# Reading a Mixed Surface: Aromatic, Proline and Arginine Recognition on Structural Protein P5

The target is Structural protein P5 from Gammaproteobacteria, and the site considered here poses a mixed chemical problem. A greasy patch of aromatic, aliphatic and proline side chains lies beside several arginines, a histidine and an acidic residue. A binder must cover the patch with well-fitting nonpolar groups while placing its charges where the arginines can accept them. Structures and outcomes alike are computed by a prediction model; no binding has been measured.

Target sequence: MKRTNDLPRGIRNNNPLNIRKTSDNWQGATGDDGEFVIFESPVKGIRAASRILRNYSDNHGLNTVFGIIMRWAPPSENDSTGYIDSVSAKIGLGRNEVLRSYDYPDLIKAMIYHENGQQPYSESVINSGFKEGFYT

Starting binder sequence: DKLKRFFSKVDEVEKGSNKSTAKGAAKAGQQFFSVYYSIKEELKKKGEAFSKEEEKVIAKFFKEQREEYDKKFGKY

Structure prediction before any mutation:
């Protein structure tokens, strides 16, 4: 049983992948908590994360668990090797396997679990956010 | 030592890299991280690890690489 203020920061902020405040104007952003963006809904937070992942693939050539996590959660602030191993195991893909579009919802769920210690969102919420961000 | 090994391999990656484009810089970053990951895995097989002090030096390197990358190509 969890009250809203007992939830992980990312879940409270509707920003389950912990996107940091920048000059970017994210659709559905309503503010920030001093460090991280706050979104109006988890669909919007997942949308923003999915747009970043699309940009990684299209413009940075980062389309594997290894490449994505190295950028998302660099060793300067994270146990990046542990994160990579956890996500790779959870989605059942090798760390250097090139992700197809249809692998990304599972990737997102695994990353949310790693970031927050839980993945509370329905398939509908995950897929809606993914579709909105990755394809538009 | 372990740090010398890491930075020696990093220097080799740097010599072969083209960091003038986002894709080239991201490739170099992946290669730097691959060196780190590989050495950690080799050490783990021997029951060894980078020390906390060694990890701090490596973390500083990756922080500096990320800051350089973000300045040139944006955070996201």
């Amino acid at each position: 049983m969890k009250r809203t203020n007992d939830l992980p920061r990312g879940i409270r902020n509707n920003n389950p992948l912990n996107i940091r405040k920048t000059s970017d104007n994210w659709q559905g952003a309503t503010g920030d908590d001093g460090e991280f963006v706050i979104f109006e809904s988890p669909v919007k937070g997942i949308r923003a994360a999915s747009r970043i992942l699309r940009n990684y693939s299209d413009n940075h050539g980062l389309n594997t668990v290894f490449g994505i996590i190295m950028r998302w959660a660099p060793p300067s602030e994270n146990d990046s090797t542990g994160y990579i191993d956890s996500v790779s195991a959870k989605i059942g893909l090798g760390r250097n396997e090139v992700l197809r579009s249809y692998d990304y919802p599972d990737l997102i769920k695994a990353m949310i679990y790693h970031e927050n210690g839980q993945q509370p969102y329905s398939e509908s919420v995950i897929n809606s956010g993914f579709k909105e961000g990755f394809y538009t | 030592d372990k740090l010398k090994r890491f930075f020696s391999k990093v220097d080799e990656v740097e010599k072969g890299s083209n960091k003038s484009t986002a894709k080239g810089a991201a490739k170099a970053g992946q290669q730097f991280f691959s060196v780190y990951y590989s050495i950690k895995e080799e050490l783990k097989k021997k029951g060894e690890a980078f020390s906390k002090e060694e990890e701090k030096v490596i973390a500083k390197f990756f922080k500096e690489q990320r800051e350089e990358y973000d300045k040139k190509f944006g955070k996201y």

The binder is a 76-residue miniprotein. Its helix 2 runs from the target's His60 across Phe66 and Met70 towards Thr81 and Asp85. Helix 3 covers Pro75, Ser76 and Arg71, and the C-terminal tail reaches Arg20 and Ile52. The starting design is the first incumbent, the design against which each step is compared.

## The helical face and its aromatic core

The first step combines Gln30Lys, Tyr69Leu and Gly74Tyr. This substitution set is predicted to underperform the incumbent by a wide margin, so the starting design stands. In that design, binder Gln30 packs against target Leu62, Gly67 and Met70, Tyr69 packs on His60 and Arg71 and hydrogen-bonds to His60, and the backbone of Gly74 hydrogen-bonds to Arg71. With the three changes, the model finds no dependable placement for the binder. Leucine cannot replace tyrosine's hydrogen bond, which may contribute, but the three effects cannot be separated.

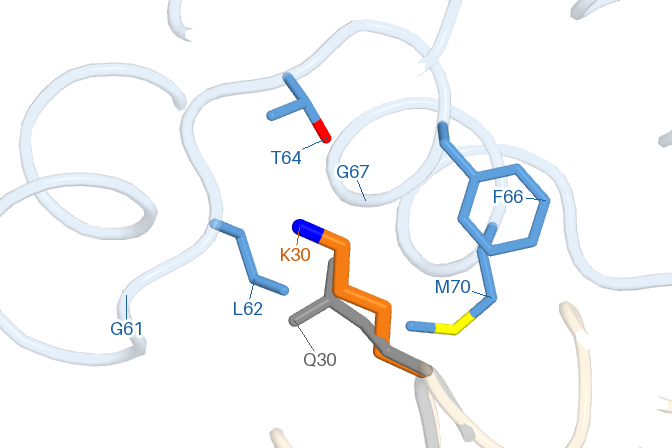
Binder substitution Gln30Lys, laid onto the earlier design's pose, with the old side chain in gray, the new one in orange and target residues including Leu62, Gly67 and Met70 in blue. The close-ups each come from a single predicted structure, whose polar contacts are dashed; the discussion ignores those that don't recur across predictions.

The next step brings together Lys23Thr, Phe33Ser and Ala59Asn. Following these substitutions, the complex shows severely impaired predicted binding, and the incumbent is retained. Phe33 is the broadest nonpolar contact of helix 2, touching target Phe66, Met70, Pro75, Ser80, Thr81 and Ile84. Lys23 lies along Asn59 and His60, while Ala59 meets Ser76. The variant has no trustworthy bound arrangement. Serine is too small and polar to fill phenylalanine's place, a likely but unisolated cause.

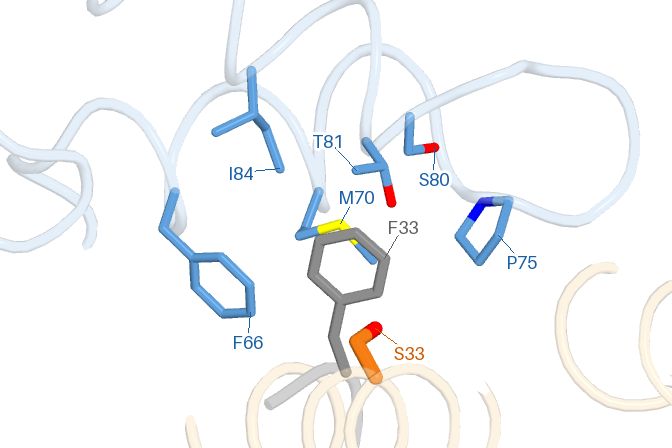
Binder substitution Phe33Ser, facing target residues Phe66, Met70, Pro75, Ser80, Thr81 and Ile84.

Two neighboring tyrosines and the tail change next: Tyr36Asp, Tyr37Asn and Lys75Pro. Against the target, this variant is predicted to perform far worse than the incumbent, which remains unchanged. Tyr36 packs on target Pro75 and Thr81; Tyr37 covers Phe66, Thr81 and Arg95 and hydrogen-bonds to Asp85. Lys75 lies over Arg20 despite their like charges, and its backbone hydrogen-bonds to Arg71. None of these contacts can be read reliably in the variant. The loss of two aromatic rings plausibly weakens the nonpolar contact, though Lys75Pro may also matter.

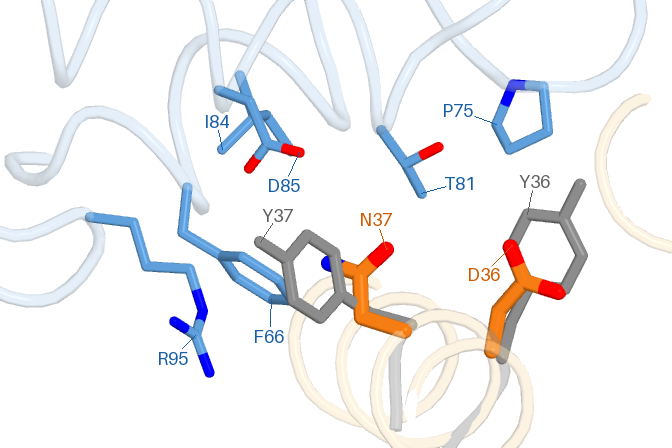
Binder substitutions Tyr36Asp and Tyr37Asn, laid onto the earlier design's pose, near target residues Phe66, Pro75, Thr81, Asp85 and Arg95.

## The arginine edge and the C-terminal tail

A single change is made on helix 3: Arg66Gln. The predicted outcome for binding is a large improvement, and the substitution is carried forward in a new incumbent. Arg66 had packed against target Arg71 and hydrogen-bonded to its backbone, but with two positive charges close together. Gln66 instead rests on Pro74, and binder Ala22 gains contact with His60. Relief of the charge repulsion is a reasonable inference, since glutamine is neutral.

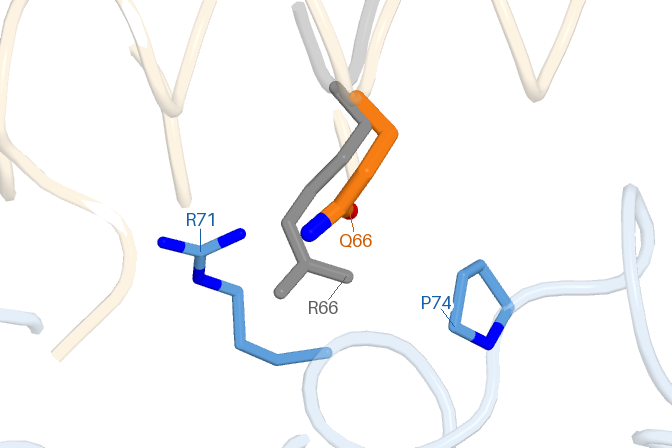
Binder substitution Arg66Gln, beside target residues Arg71 and Pro74.

Lys75Pro now appears alone. The substitution is predicted to underperform the incumbent, and Lys75 is kept. In the incumbent, the lysine side chain packs on target Arg20 and Thr22. Proline preserves the backbone hydrogen bond to Arg71 but loses both side-chain contacts; Ala22 also loses His60. The shorter side chain probably gives up useful coverage, even though its removal takes a positive charge away from Arg20.

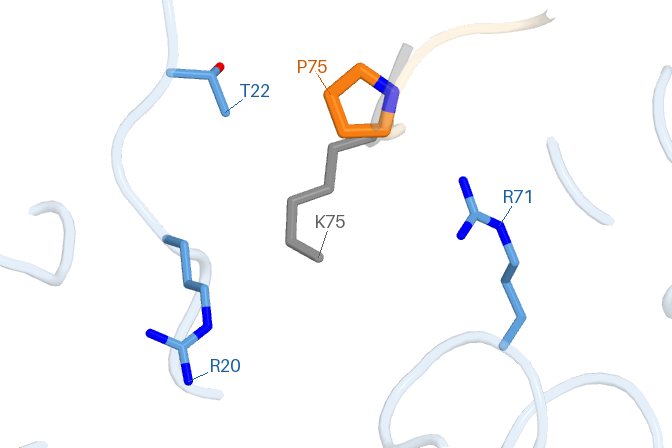
Binder substitution Lys75Pro, near target residues Arg20, Thr22 and Arg71.

The following step pairs Tyr36His with Tyr76Phe. Following these substitutions, the complex shows greatly impaired predicted binding, and both tyrosines stay. Tyr76 sits among target Ile19, Thr22, Trp26 and Ile52; its side chain hydrogen-bonds to the backbone of Arg20, and its own backbone bonds to Asn55. Tyr36 again covers Pro75 and Thr81. The altered binder cannot be placed with confidence. Phenylalanine keeps the ring but lacks the hydroxyl needed for the Arg20 bond, a possible reason that Tyr36His prevents from being tested cleanly.

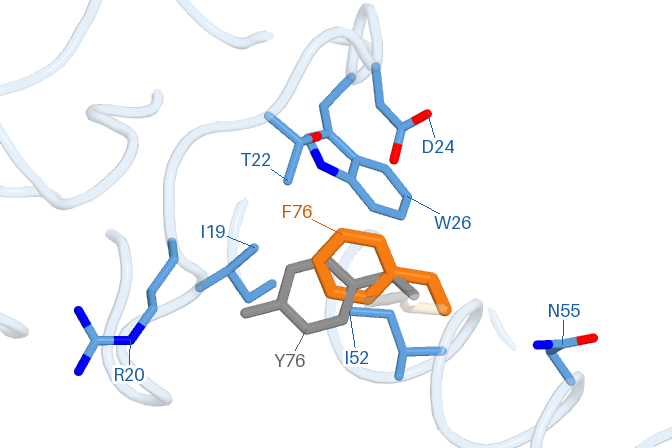
Binder substitution Tyr76Phe, among target residues Ile19, Arg20, Thr22, Trp26, Ile52 and Asn55.

## The proline shelf and its neighbors

Two phenylalanines change together in Phe33Val and Phe62Met. Against the target, this variant is predicted to perform far worse than the incumbent, so neither change is kept. Phe33 spans the patch from Phe66 to Ile84, and Phe62 of helix 3 packs on Pro75. The prediction offers no stable reading of the new interface. Valine and methionine are nonpolar, so hydrophobicity alone seems insufficient; the missing aromatic rings may matter, but the two positions remain entangled.

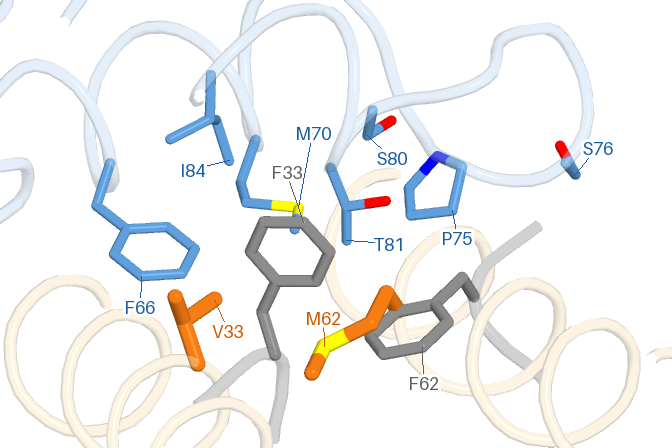
Binder substitutions Phe33Val and Phe62Met, around target residues Phe66, Met70, Pro75, Ser80, Thr81 and Ile84.

A change is then made on two helices: Ser34Ala and Glu64Lys. The predicted outcome for binding is an improvement, and both substitutions enter the incumbent. Residue 34 packs on target Phe66 before and after, whereas residue 64 has no lasting target contact in either form. Alanine's nonpolar surface may suit the aromatic neighbor better than serine's hydroxyl, but no variant separates this from the charge reversal at position 64.

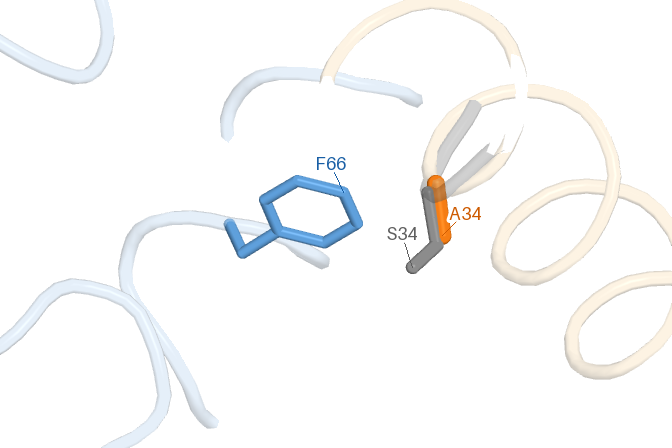
Binder substitution Ser34Ala, against target residue Phe66.

Phe62Ala and Gln66Glu come next. This substitution set is predicted to underperform the incumbent heavily, and it is not carried forward. Ala62 no longer reaches target Pro75, while Glu66 retains glutamine's packing on Pro74 and hydrogen bond to Ser76. Elsewhere, Tyr37 gains Met70 and Lys63 forms a salt bridge with Glu77, but Gln30 loses Met70 and Phe33 loses Phe66 and Ser80. Alanine's small size probably leaves the proline poorly covered, although the share due to Glu66 is unknown.

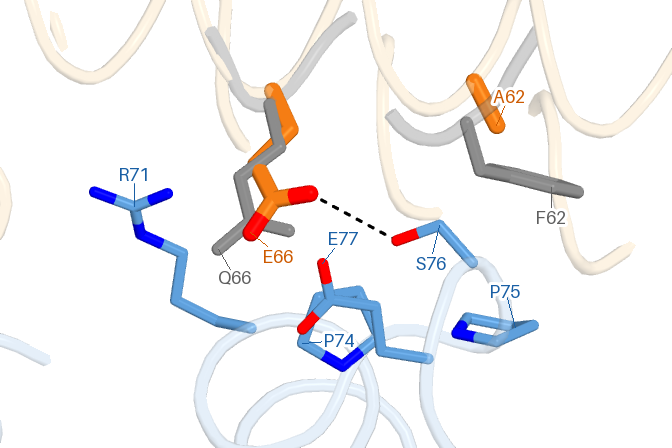
Binder substitutions Phe62Ala and Gln66Glu, near target residues Arg71, Pro74, Pro75, Ser76 and Glu77.

The next pair is Ala59Asn and Lys75Arg. Following these substitutions, the complex shows strongly impaired predicted binding, and the incumbent is unchanged. Asn59 packs on target Ser76, where alanine makes only marginal contact with Pro75 and Ser76. Arg75 keeps its backbone hydrogen bond to Arg71 but loses the packing on Arg20 and Thr22, and Tyr36 loses Pro75. Arg75 now lies close to two target arginines of like charge, a plausible penalty that cannot be assigned apart from Ala59Asn.

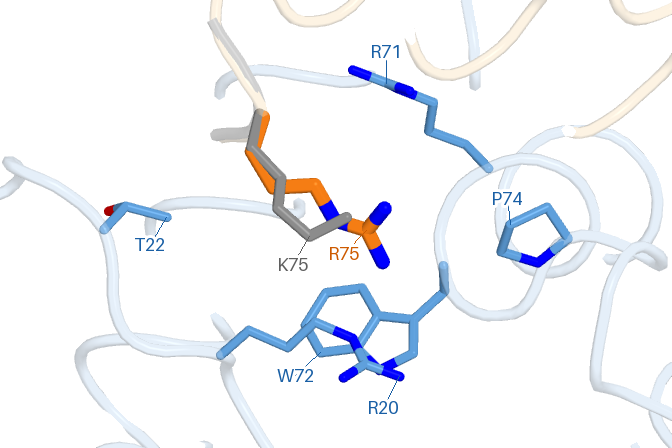
Binder substitution Lys75Arg, near target residues Arg20, Thr22, Arg71 and Pro74.

Two polar contacts are altered by Lys40Leu and Asp70Glu. Against the target, this variant is predicted to perform far worse than the incumbent, which keeps Lys40 and Asp70. Lys40 hydrogen-bonds to target Thr81, and Asp70 forms a salt bridge with Arg71. Neither replacement has a bound position that can be trusted. Leucine cannot form the side-chain hydrogen bond, whereas glutamate preserves the charge of aspartate; even so, the pair does not reveal which change is costly.

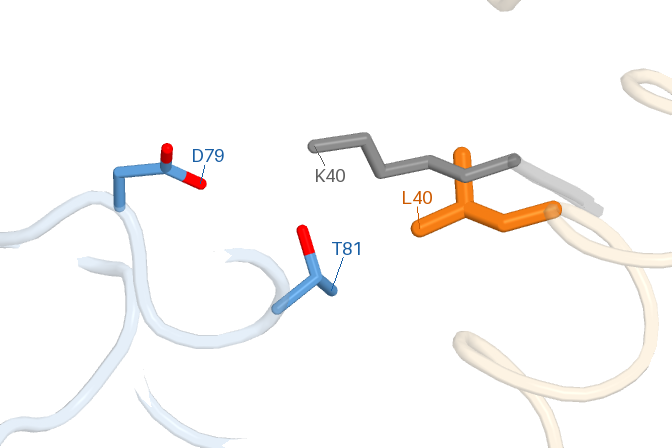
Binder substitution Lys40Leu, near target residues Asp79 and Thr81.

## The histidine corner and the Phe66 face

One change is made at the middle of helix 2: Gln30Glu. The predicted outcome for binding is essentially no change, and the incumbent retains Gln30. Glu30 still packs on target Gly67 and Met70, exchanging Leu62 for Phe66, while Ala22 loses its contact with His60. The similar size of the two side chains may explain the tolerance.

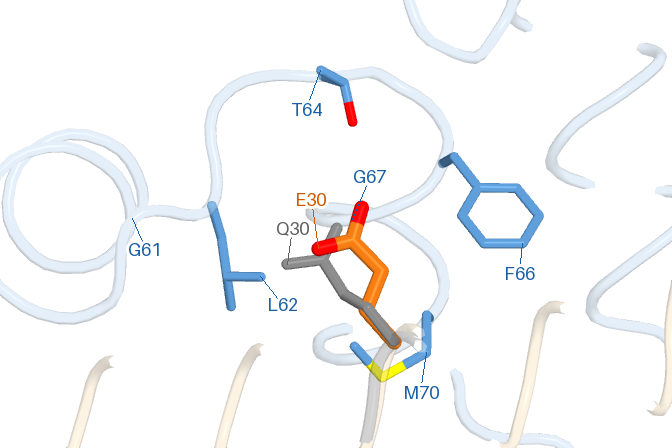
Binder substitution Gln30Glu, beside target residues Leu62, Phe66, Gly67 and Met70.

Ala22Pro, Ala59Glu and Phe62Met form the next set. It is predicted to underperform the incumbent by a large margin, and all three original residues stay. Ala22 packs on target His60, Ala59 lies lightly against Pro75 and Ser76, and Phe62 covers Pro75. The variant's interface is too uncertain to interpret. Methionine lacks phenylalanine's aromatic ring, one possible cause among three.

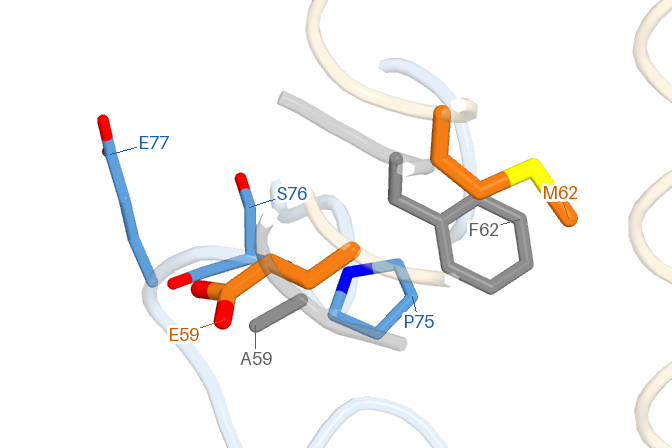
Binder substitutions Ala59Glu and Phe62Met, near target residues Pro75, Ser76 and Glu77.

The same helix then carries Ala22Gly and Ala34Glu. Following these substitutions, the complex shows severely impaired predicted binding, and neither is retained. Gly22 keeps only a faint contact with target His60. Glu34 still packs on Phe66 and even gains a salt bridge with Arg95. The visible contacts therefore do not explain so large a decline, and an added salt bridge is no guarantee of a better prediction.

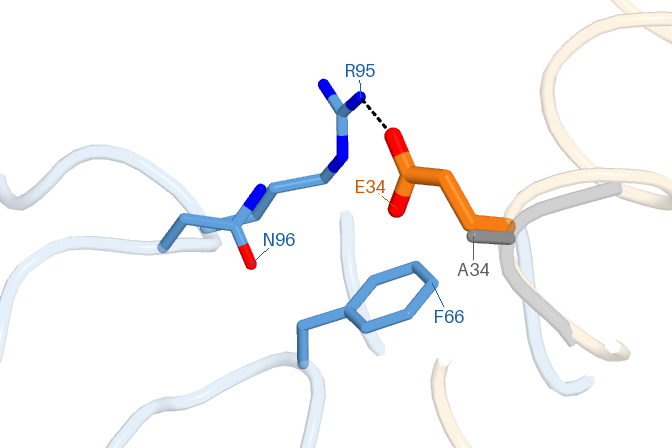
Binder substitution Ala34Glu, near target residues Phe66 and Arg95.

Lys23Ser isolates another position near the histidine. Against the target, this variant is predicted to perform worse than the incumbent, and Lys23 remains. The lysine packs along target Asn59 and His60; serine only grazes them. Its shorter side chain likely leaves this corner less well covered.

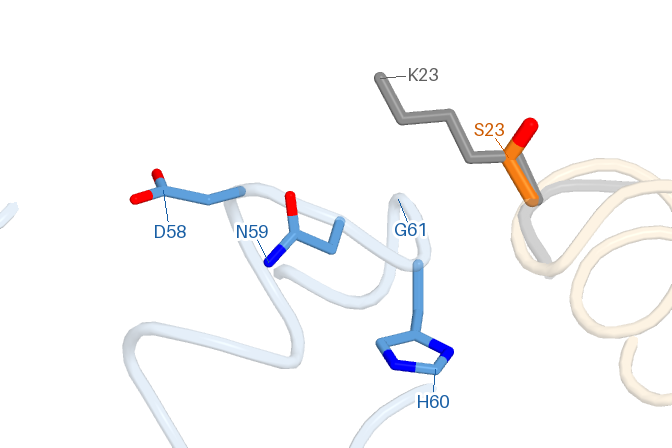
Binder substitution Lys23Ser, near target residues Asp58, Asn59 and His60.

## Charge around Arg71 and the outer contacts

A change is made at three positions: Gln30Glu, Gln65Glu and Gln66Thr. The predicted outcome for binding is an improvement, and all three substitutions join the incumbent. Glu30 packs on target Phe66 and Gly67. Glu65, where glutamine had no steady contact, forms a salt bridge with Arg71, while Thr66 touches Arg71 and Pro74 only lightly. Tyr76 also gains Arg20. In exchange, Asp70 loses its salt bridge and the backbones of Gly74 and Lys75 lose their hydrogen bonds, all to Arg71. The opposite charge at position 65 may help, but the gain belongs to the set; Gln30Glu alone is neutral in the earlier background.

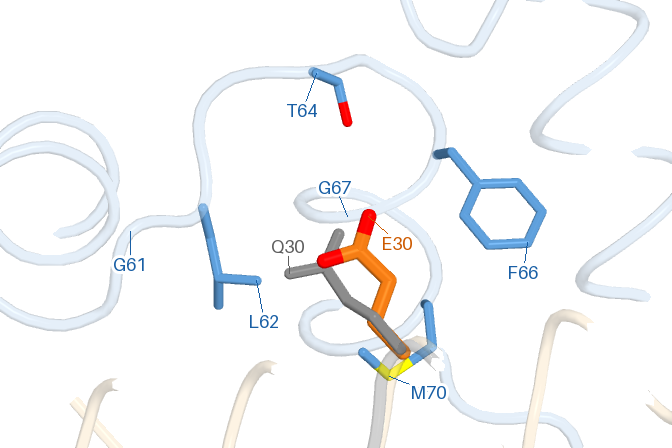
Binder substitution Gln30Glu in the three-substitution variant, near target residues Leu62, Phe66, Gly67 and Met70.

Lys23Glu, Ala34Leu and Lys75Phe are then combined. This substitution set is predicted to underperform the incumbent by a wide margin, and none is retained. Lys23 packs on target Asn59 and His60, Ala34 on Phe66, and Lys75 on Arg20 and Thr22. The model gives no reliable account of how the replacements sit. Leucine's extra bulk may fit poorly where alanine is accommodated, but the other two changes are equally possible causes.

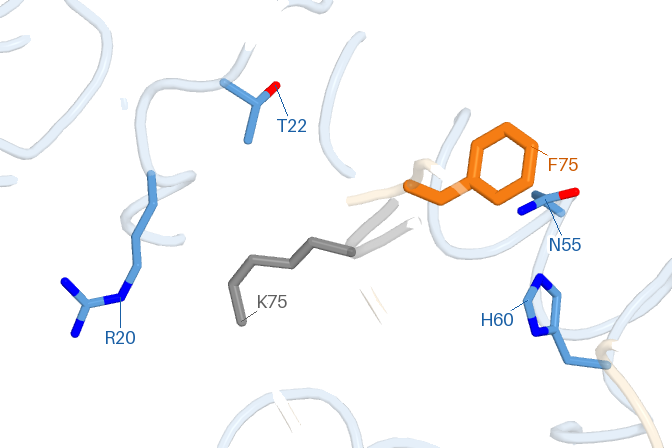
Binder substitution Lys75Phe, near target residues Arg20, Thr22, Asn55 and His60.

The last incumbent is the overall best of the series, predicted to be far better than the starting design. It carries Gln30Glu, Ser34Ala, Glu64Lys, Gln65Glu and Arg66Thr.

Final binder sequence: DKLKRFFSKVDEVEKGSNKSTAKGAAKAGEQFFAVYYSIKEELKKKGEAFSKEEEKVIAKFFKKETEEYDKKFGKY

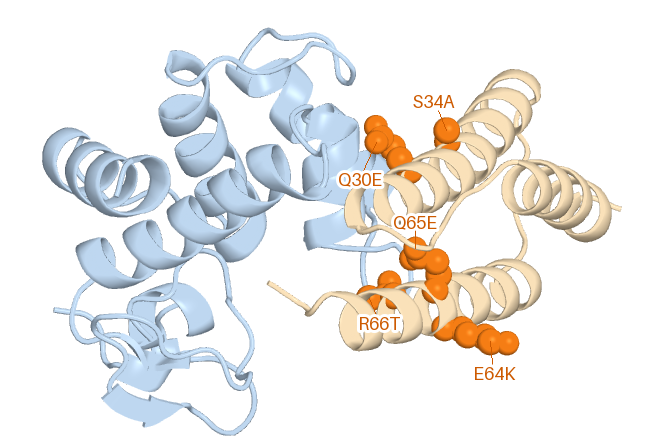
The whole final complex, with the target in pale blue, the binder in pale orange and the side chains that differ from the start as orange spheres.

## What this target wants from a binder

The predictions favor broad aromatic coverage of the target's Phe66–Met70–Pro75 region. Phe33 and Phe62 anchor it, and Tyr36 and Tyr37 extend it towards Thr81 and Asp85. Every set that alters these residues fares far worse, although none isolates a single one of them. Tyr69 and Tyr76 add ring contacts and hydrogen bonds at the edges; the case for keeping them is similarly suggestive.

Near target Arg71, the clearest lesson is to avoid arginine at position 66: glutamine alone brings a large predicted gain, and threonine is accepted within a better set. Glutamate at 65 offers a matching charge, but its separate value is unproven. Lysine at 23 and 75 is favored for its reach, since serine at 23 and proline at 75 are each worse alone. Position 75 also shows that nearby like charge is not always decisive.

Small residues suit positions 22, 34 and 59 in the best design, while the larger replacements tried at 34 and 59 occur only in failing sets. Position 30 accepts glutamine or glutamate. The predictions favor preserving the aromatic core first, then adjusting charge at its rim, and judging each new contact by its effect on the whole interface.